# Swapping nanobody residues against a SprT-like domain-containing protein

The target is a SprT-like domain-containing protein from Actinomycetes.

Target sequence: MDLHDAQRLARELMAEHGLDGWRFRFDRARRRAGVCRHDRREIGLSAPLTALYSEADVRETLLHEIAHALVGAKHGHDAVWRATAVRIGASGRRLVSDEAPRVEGDWVGTCPAGHRVTRFRRPARPQACARCSSTFDPRFLLTWTHRGVPVPGLSRLPDGGAGAGAPGRAGPLDPQAVRPGERLRVTVPGRYEGVVGVVVRRGRTRFHLDVPGGLLTVPFAGVERAP

Starting nanobody binder, numbered sequentially along its chain: QVQLVESGGGSVQAGGSLRLSCAASGYTDSTLYMGWFRQAPGKEREGVAALNLIFDHTYYADSVKGRFTVSLDNAKNTVYLQMNSLKPEDTALYYCAATEQLISLEHPPSSYQYWGQGTQVTVSA

Modelled complex:
Amino acid sequence: MDLHDAQRLARELMAEHGLDGWRFRFDRARRRAGVCRHDRREIGLSAPLTALYSEADVRETLLHEIAHALVGAKHGHDAVWRATAVRIGASGRRLVSDEAPRVEGDWVGTCPAGHRVTRFRRPARPQACARCSSTFDPRFLLTWTHRGVPVPGLSRLPDGGAGAGAPGRAGPLDPQAVRPGERLRVTVPGRYEGVVGVVVRRGRTRFHLDVPGGLLTVPFAGVERAP
Amino acid sequence: QVQLVESGGGSVQAGGSLRLSCAASGYTDSTLYMGWFRQAPGKEREGVAALNLIFDHTYYADSVKGRFTVSLDNAKNTVYLQMNSLKPEDTALYYCAATEQLISLEHPPSSYQYWGQGTQVTVSA
Repeated sequence: MDLHDAQRLARELMAEHGLDGWRFRFDRARRRAGVCRHDRREIGLSAPLTALYSEADVRETLLHEIAHALVGAKHGHDAVWRATAVRIGASGRRLVSDEAPRVEGDWVGTCPAGHRVTRFRRPARPQACARCSSTFDPRFLLTWTHRGVPVPGLSRLPDGGAGAGAPGRAGPLDPQAVRPGERLRVTVPGRYEGVVGVVVRRGRTRFHLDVPGGLLTVPFAGVERAP
Repeated sequence: QVQLVESGGGSVQAGGSLRLSCAASGYTDSTLYMGWFRQAPGKEREGVAALNLIFDHTYYADSVKGRFTVSLDNAKNTVYLQMNSLKPEDTALYYCAATEQLISLEHPPSSYQYWGQGTQVTVSA
């Protein structure tokens, strides 16, 4: 949803439900869609997640947080909150659906069994999959990518522990041969280097990629095919 | 509250380089944009460079494009302005700024809520 439209919708819904004394703000949260801060009289939305969500998802999130504002800080997702949420047109569920788009952390760890974990910050040291073993087990060492780019220094142990090998690469691509649904890796130096996205469409000079955090537009020369 | 403290200003000869730093305290996930502004004597304050922290986009004024680079160190909550190939016309008081407001297409000074006190940059011929 366009962020200016989401801000307008938020202010309209807040006025409709008697929250004229409250303020609306965006933040950069990546793991929660919305927040109600009673101490600040504030309703908030994640800007990154809102950019990925439909208007229906954003409306649901706003009504969820408005319900928290209406019932007060002493109520969690209890029967009082749920009754209010349903009355104002929300689903009454505790969380937005797990099927909703999410902004994942830029650091992705994958174990040999295919389990995935994400981090918003560079891991301080090599890690093993907690799903495969309750204790650190080098057989389940996570292979890390940052924005889809391999990070070998985190994918192996310092002194004789071996990480996963490097993946193969595709050669140069023909932009005219790329179809919607293909996977491309960003090769442009910068914050998005190594990010893998799914082609939504081909523009005149750029691909439009569906990536974590929204749509990314990249030059034809700034990508390669991803495995 | 966001508080901004600039450093790294000084005097340099034309063609030289300087790196400005802006230490941000109270910097949170509510901060949506950060930027650098400058004001020369007798001129209006103008945008130099900006960071869109939502989508990680950078913006540069045409007069500094290719010479100046803005970056963020999230671990230190510090914004940098690397200034290369400095010219006498770059002489100004440089300000760091931040906002929690959504900004449209332009980054005018009026869109920014928090300001540092500025650091002087002087470029001699």

Every structure here is computed, and every binding outcome is predicted from those models rather than measured.

## Trial 1: D56A and L102Y

Binder Asp56 has no stable target contact, while Leu102 rests against target Leu3 and His4. Is predicted binding with D56A and L102Y better, worse or the same?

Far worse, so the starting design remains the baseline, the best so far. The variant has no reliable modeled pose. Tyrosine may be too bulky for leucine's place, but either swap could be responsible.

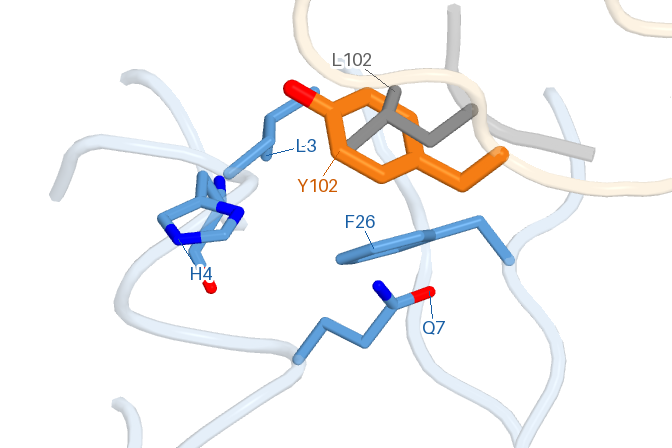
L102Y, with the old side chain gray, the new one orange, and target Leu3, His4, Gln7 and Phe26 blue. The close-ups each come from a single predicted structure, whose polar contacts are dashed; the text goes by what most predictions agree on, which may be fewer bonds.

## Trial 2: S30V

Binder Ser30 grazes target Arg25, Phe26 and Asp27. Gain, loss or no change from S30V?

Essentially no predicted change, and the baseline stays. Valine settles against target Arg25, apparently adding too little to matter here.

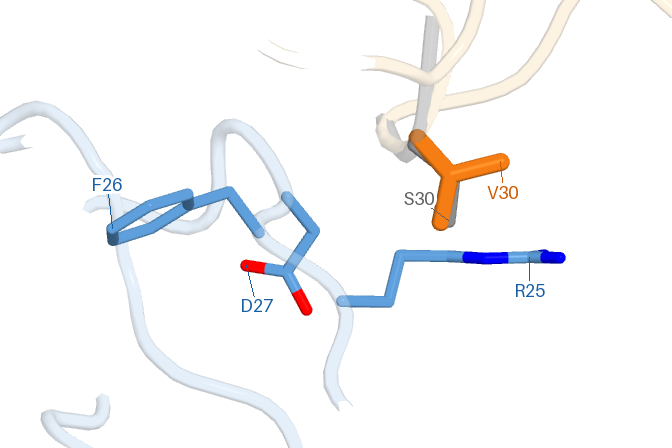
S30V beside target Arg25, Phe26 and Asp27.

## Trial 3: H57E

Binder His57 makes no lasting target contact. Is the H57E variant expected to bind more strongly?

Yes, it is predicted to be stronger and becomes the baseline. The binder shifts, but Glu57 also lacks a steady partner, so contacts do not explain the gain.

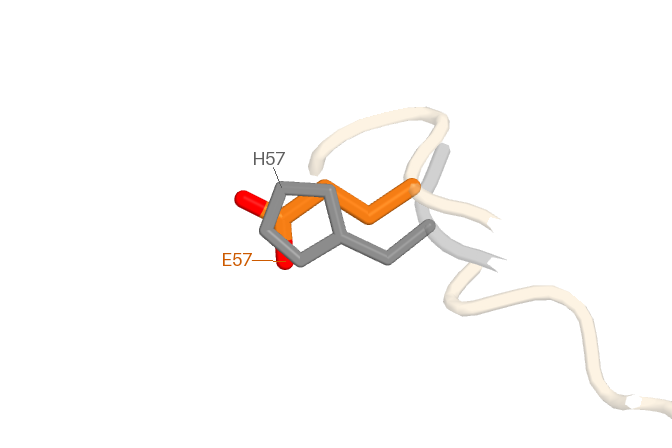
H57E, with no target residue close enough to draw.

## Trial 4: S30D and L32Q

Binder Ser30 brushes target Phe26 and Asp27, and binder Leu32 leans on that phenylalanine. Where does S30D with L32Q belong: stronger, weaker or unchanged predicted binding?

Much weaker, the models say, and both swaps are dropped. No dependable pose emerges. Aspartate might repel target Asp27, and glutamine might spoil a hydrophobic contact.

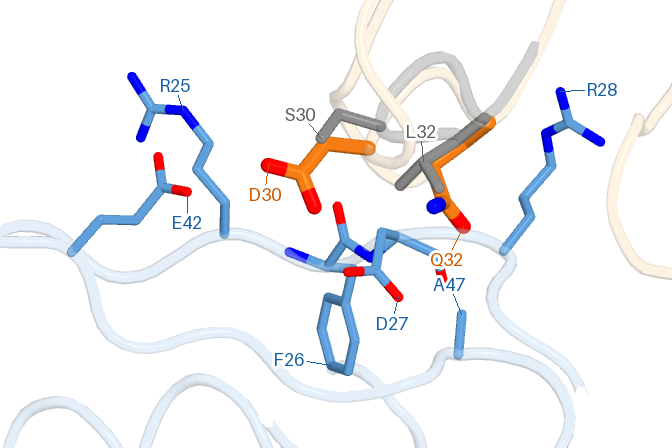
S30D and L32Q laid onto the earlier pose, near target Arg25, Phe26, Asp27 and Arg28.

## Trial 5: T31V

Binder Thr31 has a backbone hydrogen bond with target Arg28. True or false: T31V costs some predicted binding?

False; modeled binding holds about level, and the baseline stays. Val31 keeps the bond, which presumably does not need threonine's hydroxyl. The pose moves, and binder Tyr27 loses its hydrogen bond to target Arg28.

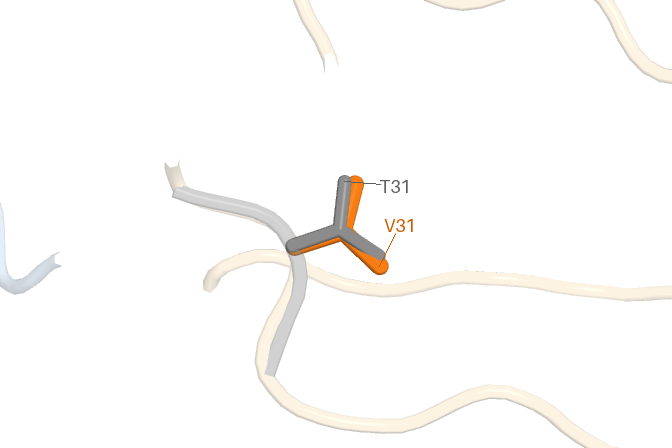
T31V, with the old binder laid onto the new pose and no target residue in drawing range.

## Trial 6: S30V and T58E

Binder Ser30 still skims target Phe26 and Asp27, while binder Thr58 has no regular partner. Do S30V and T58E make predicted binding better, worse or the same?

Better, and both join the baseline. In a shifted pose, Val30 lies against target Arg25, while Glu58 stays unengaged. Added negative charge may suit this arginine-rich site, but T58E is not isolated, since the earlier S30V trial used another baseline.

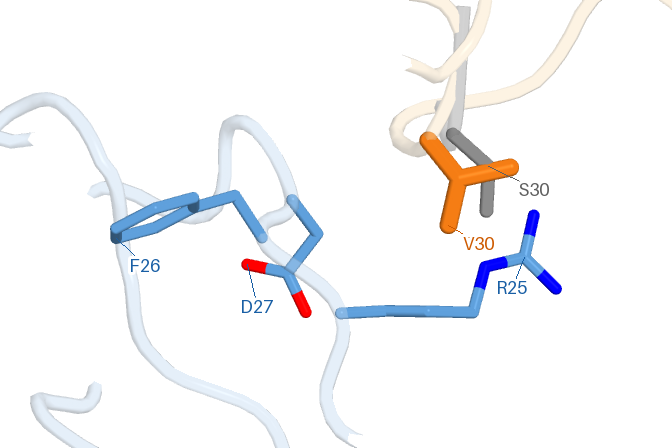
S30V near target Arg25, Phe26 and Asp27, with the old binder laid onto the new pose.

## Trial 7: L53P and S104E

Binder Leu53 presses against target Arg28, and binder Ser104 just reaches target His4. Gain, loss or no change from L53P with S104E?

A large predicted loss, so neither is kept. The models cannot place the variant confidently. Proline could remove leucine's packing and distort the binder's CDR2 loop, though glutamate may contribute too.

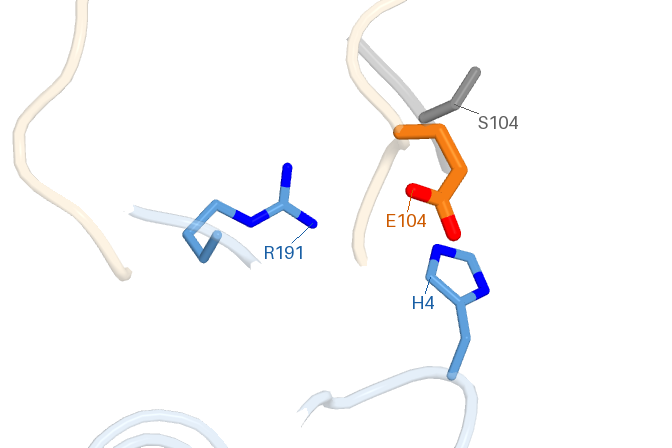
S104E laid onto the earlier pose, near target His4 and Arg191.

## Trial 8: Y33W and D56H

Neither Tyr33 nor Asp56 of the binder consistently touches the target. Do Y33W and D56H give a stronger predicted binder?

No, a far weaker one in the models, and the baseline stands. Neither new residue finds a steady contact, but the pose changes. Binder Tyr27 trades its hydrogen bond with target Arg28 for packing against Arg40, and binder Ile54 loses target Leu3 while gaining Arg28. The harm may therefore be indirect.

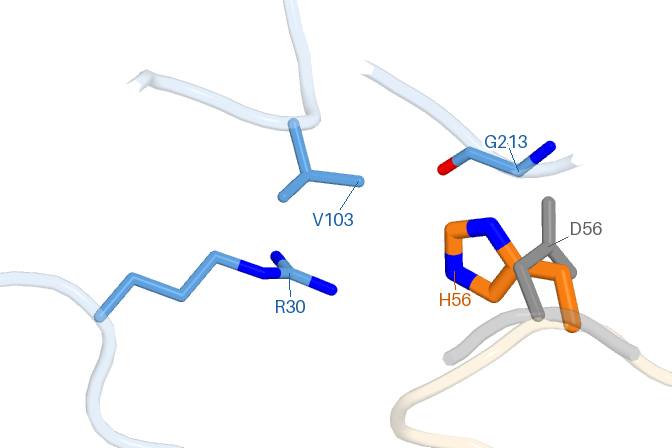
D56H with target Arg30, Val103 and Gly213.

## Trial 9: V30S and E100Q

Binder Val30 sits against target Arg25, and binder Glu100 forms a salt bridge with the same arginine. Which bin fits V30S with E100Q: stronger, weaker or unchanged predicted binding?

Weaker, so both are set aside. Ser30 only grazes target Phe26 and Asp27, and Gln100 holds target Arg25 by a hydrogen bond. Losing the packing, the charge pairing or both probably accounts for the decline.

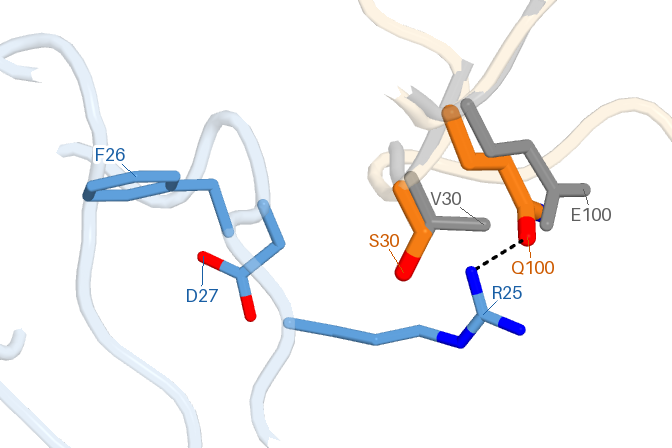
V30S and E100Q around target Arg25, Phe26 and Asp27.

## Trial 10: E100T

Binder Glu100 pairs its charge with target Arg25. True or false: E100T gives up some predicted binding?

True, modeled binding falls, and the baseline keeps glutamate. The short, neutral threonine hardly reaches target Arg25, suggesting that the salt bridge helps in this setting. As the binder shifts, its Tyr27 also loses the bond to target Arg28, although its Asp29 escapes the like charge of target Asp27.

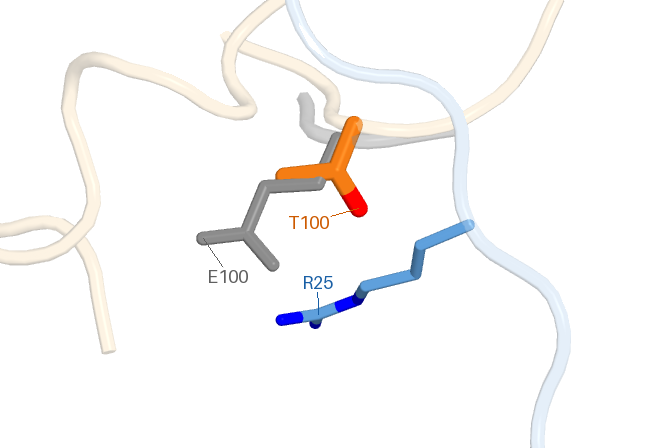
E100T beside target Arg25.

## Trial 11: T31V

Binder Thr31 still has its backbone bond with target Arg28, now in a baseline that includes S30V and T58E. Gain, loss or no change from T31V?

A predicted gain, which is carried forward. Val31 keeps the bond as the pose shifts. Binder Tyr27 gives up its bond to target Arg28, hydrogen-bonds to target Arg37 and Glu42, and rests against Arg40. Binder Asp29 also moves clear of target Asp27. The tyrosine's new partners may explain why a previously neutral swap now helps.

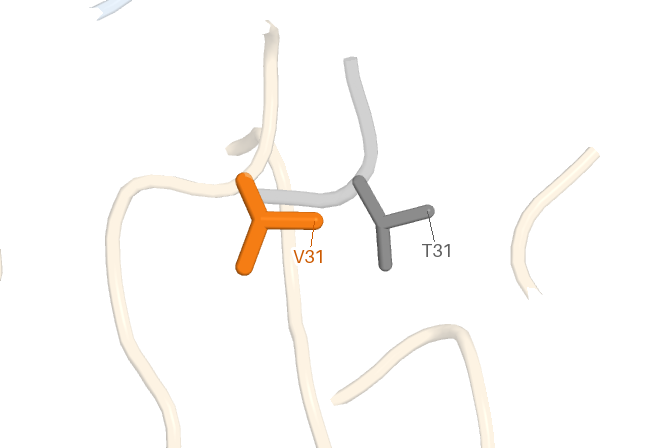
T31V, with no target residue near enough to show.

## Trial 12: T28V, E100T, E106L and Q113E

Binder Thr28 lightly touches target Arg28, and binder Glu100 both packs and forms a salt bridge with target Arg25. Binder Glu106 and Gln113 have no stable contacts. With T28V, E100T, E106L and Q113E, is predicted binding better, worse or the same?

Better, and all four enter the baseline. In the adjusted pose, Val28 has a backbone hydrogen bond with target Arg28, Thr100 hydrogen-bonds to target Arg25, and binder Leu32 gains contact with target Asp27. Leu106 and Glu113 remain unengaged. No single swap earns the credit, but the new pose may accommodate a threonine that hurt on its own.

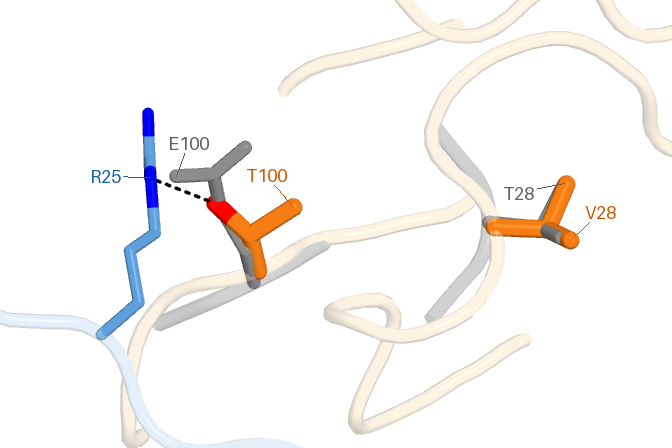
E100T and T28V with target Arg25, the old binder laid onto the new pose.

## Trial 13: I54Q, F55Q, D56Y and L102I

Binder Ile54 nestles against target Leu3, Ala47 and Pro48, and binder Phe55 against target Ala51 and Arg191. Binder Asp56 now forms a salt bridge with target Arg30, while binder Leu102 contacts target Leu3, His4 and Phe26. Do I54Q, F55Q, D56Y and L102I strengthen predicted binding?

No, it is expected to be far weaker, and none is kept. There is no trustworthy pose to inspect. Making two hydrophobic residues polar, removing a charge and changing leucine's branching could each disturb the fit.

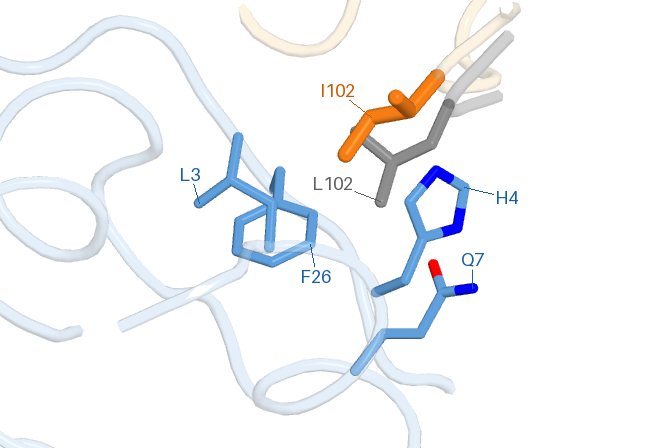
L102I laid onto the earlier pose, among target Leu3, His4, Gln7 and Phe26.

## Trial 14: S104K

Binder Ser104 now has no persistent target contact. Does S104K sort under stronger, weaker or unchanged predicted binding?

About unchanged, so the baseline stays. The pose shifts and lysine merely brushes target His4, probably too lightly to help or hinder.

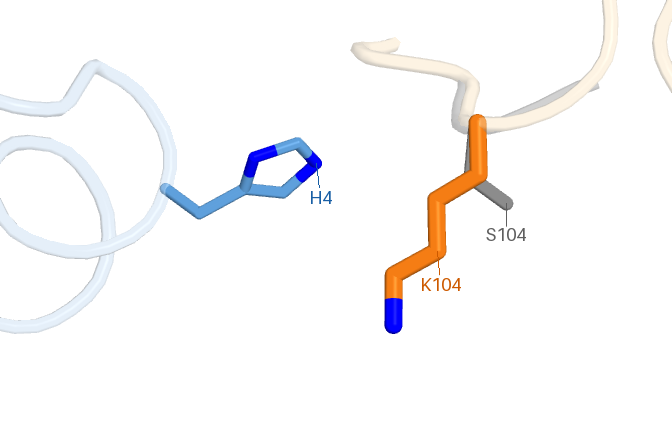
S104K near target His4, with the old binder laid onto the new pose.

## Trial 15: V28T, V30S, E57H and L105D

Binder Val28 has a backbone bond with target Arg28, and binder Val30 lies against target Arg25. Binder Glu57 and Leu105 lack steady partners. True or false: V28T, V30S, E57H and L105D together cost predicted binding?

True, a great deal, and the baseline holds. Thr28 keeps the backbone bond, Ser30 only skims target Phe26 and Asp27, and His57 and Asp105 find no partners. The pose shifts, and binder Tyr27 stops packing against target Arg37. Undoing three adopted swaps plausibly hurts, though L105D may share the blame.

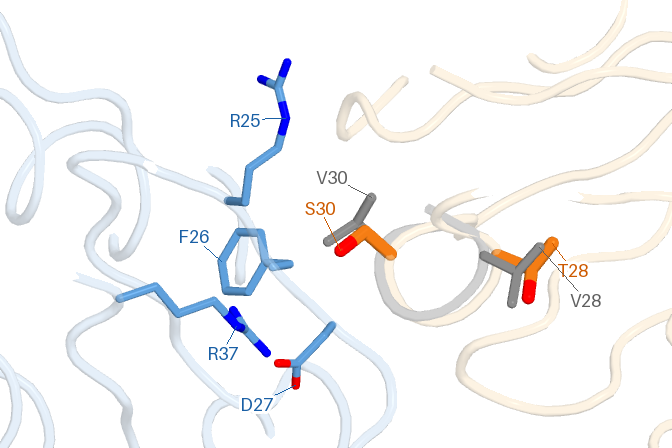
V30S and V28T with target Arg25, Phe26, Asp27 and Arg37.

## What the predictions favor

The best design comes from trial 12 and is predicted to bind far better than the start, with a confidently modeled interface. It carries T28V, S30V, T31V, H57E, T58E, E100T, E106L and Q113E.

Final sequence: QVQLVESGGGSVQAGGSLRLSCAASGYVDVVLYMGWFRQAPGKEREGVAALNLIFDEEYYADSVKGRFTVSLDNAKNTVYLQMNSLKPEDTALYYCAATTQLISLLHPPSSYEYWGQGTQVTVSA

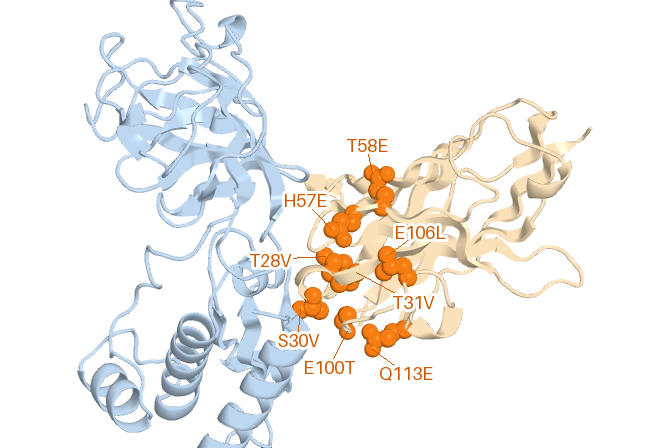
The whole final complex, with the target pale blue, the binder pale orange and side chains that differ from the start as orange spheres.

The predictions favor a binder whose CDR1 loop holds target Arg28 through backbone hydrogen bonds at positions 28, 29 and 31, joined by a hydrogen bond from framework Asn74. Valine suits binder positions 28, 30 and 31 in combination, while Tyr27 offers a ring and hydrogen bonding to target Arg37, Arg40 and Glu42.

They also favor hydrophobic side chains at binder positions 32, 53, 54, 55 and 102, covering target Phe26, Arg28 and the helical patches around Leu3 and Ala47. Binder position 100 appears to want a polar partner for target Arg25, glutamate or threonine depending on the pose. Acidic residues suit binder positions 56 to 58, although only Asp56 forms a salt bridge, with target Arg30.

The models argue against putting polar residues or proline in the hydrophobic positions, and against replacing binder Asp56 or Leu102, though each warning rests on swaps made in groups.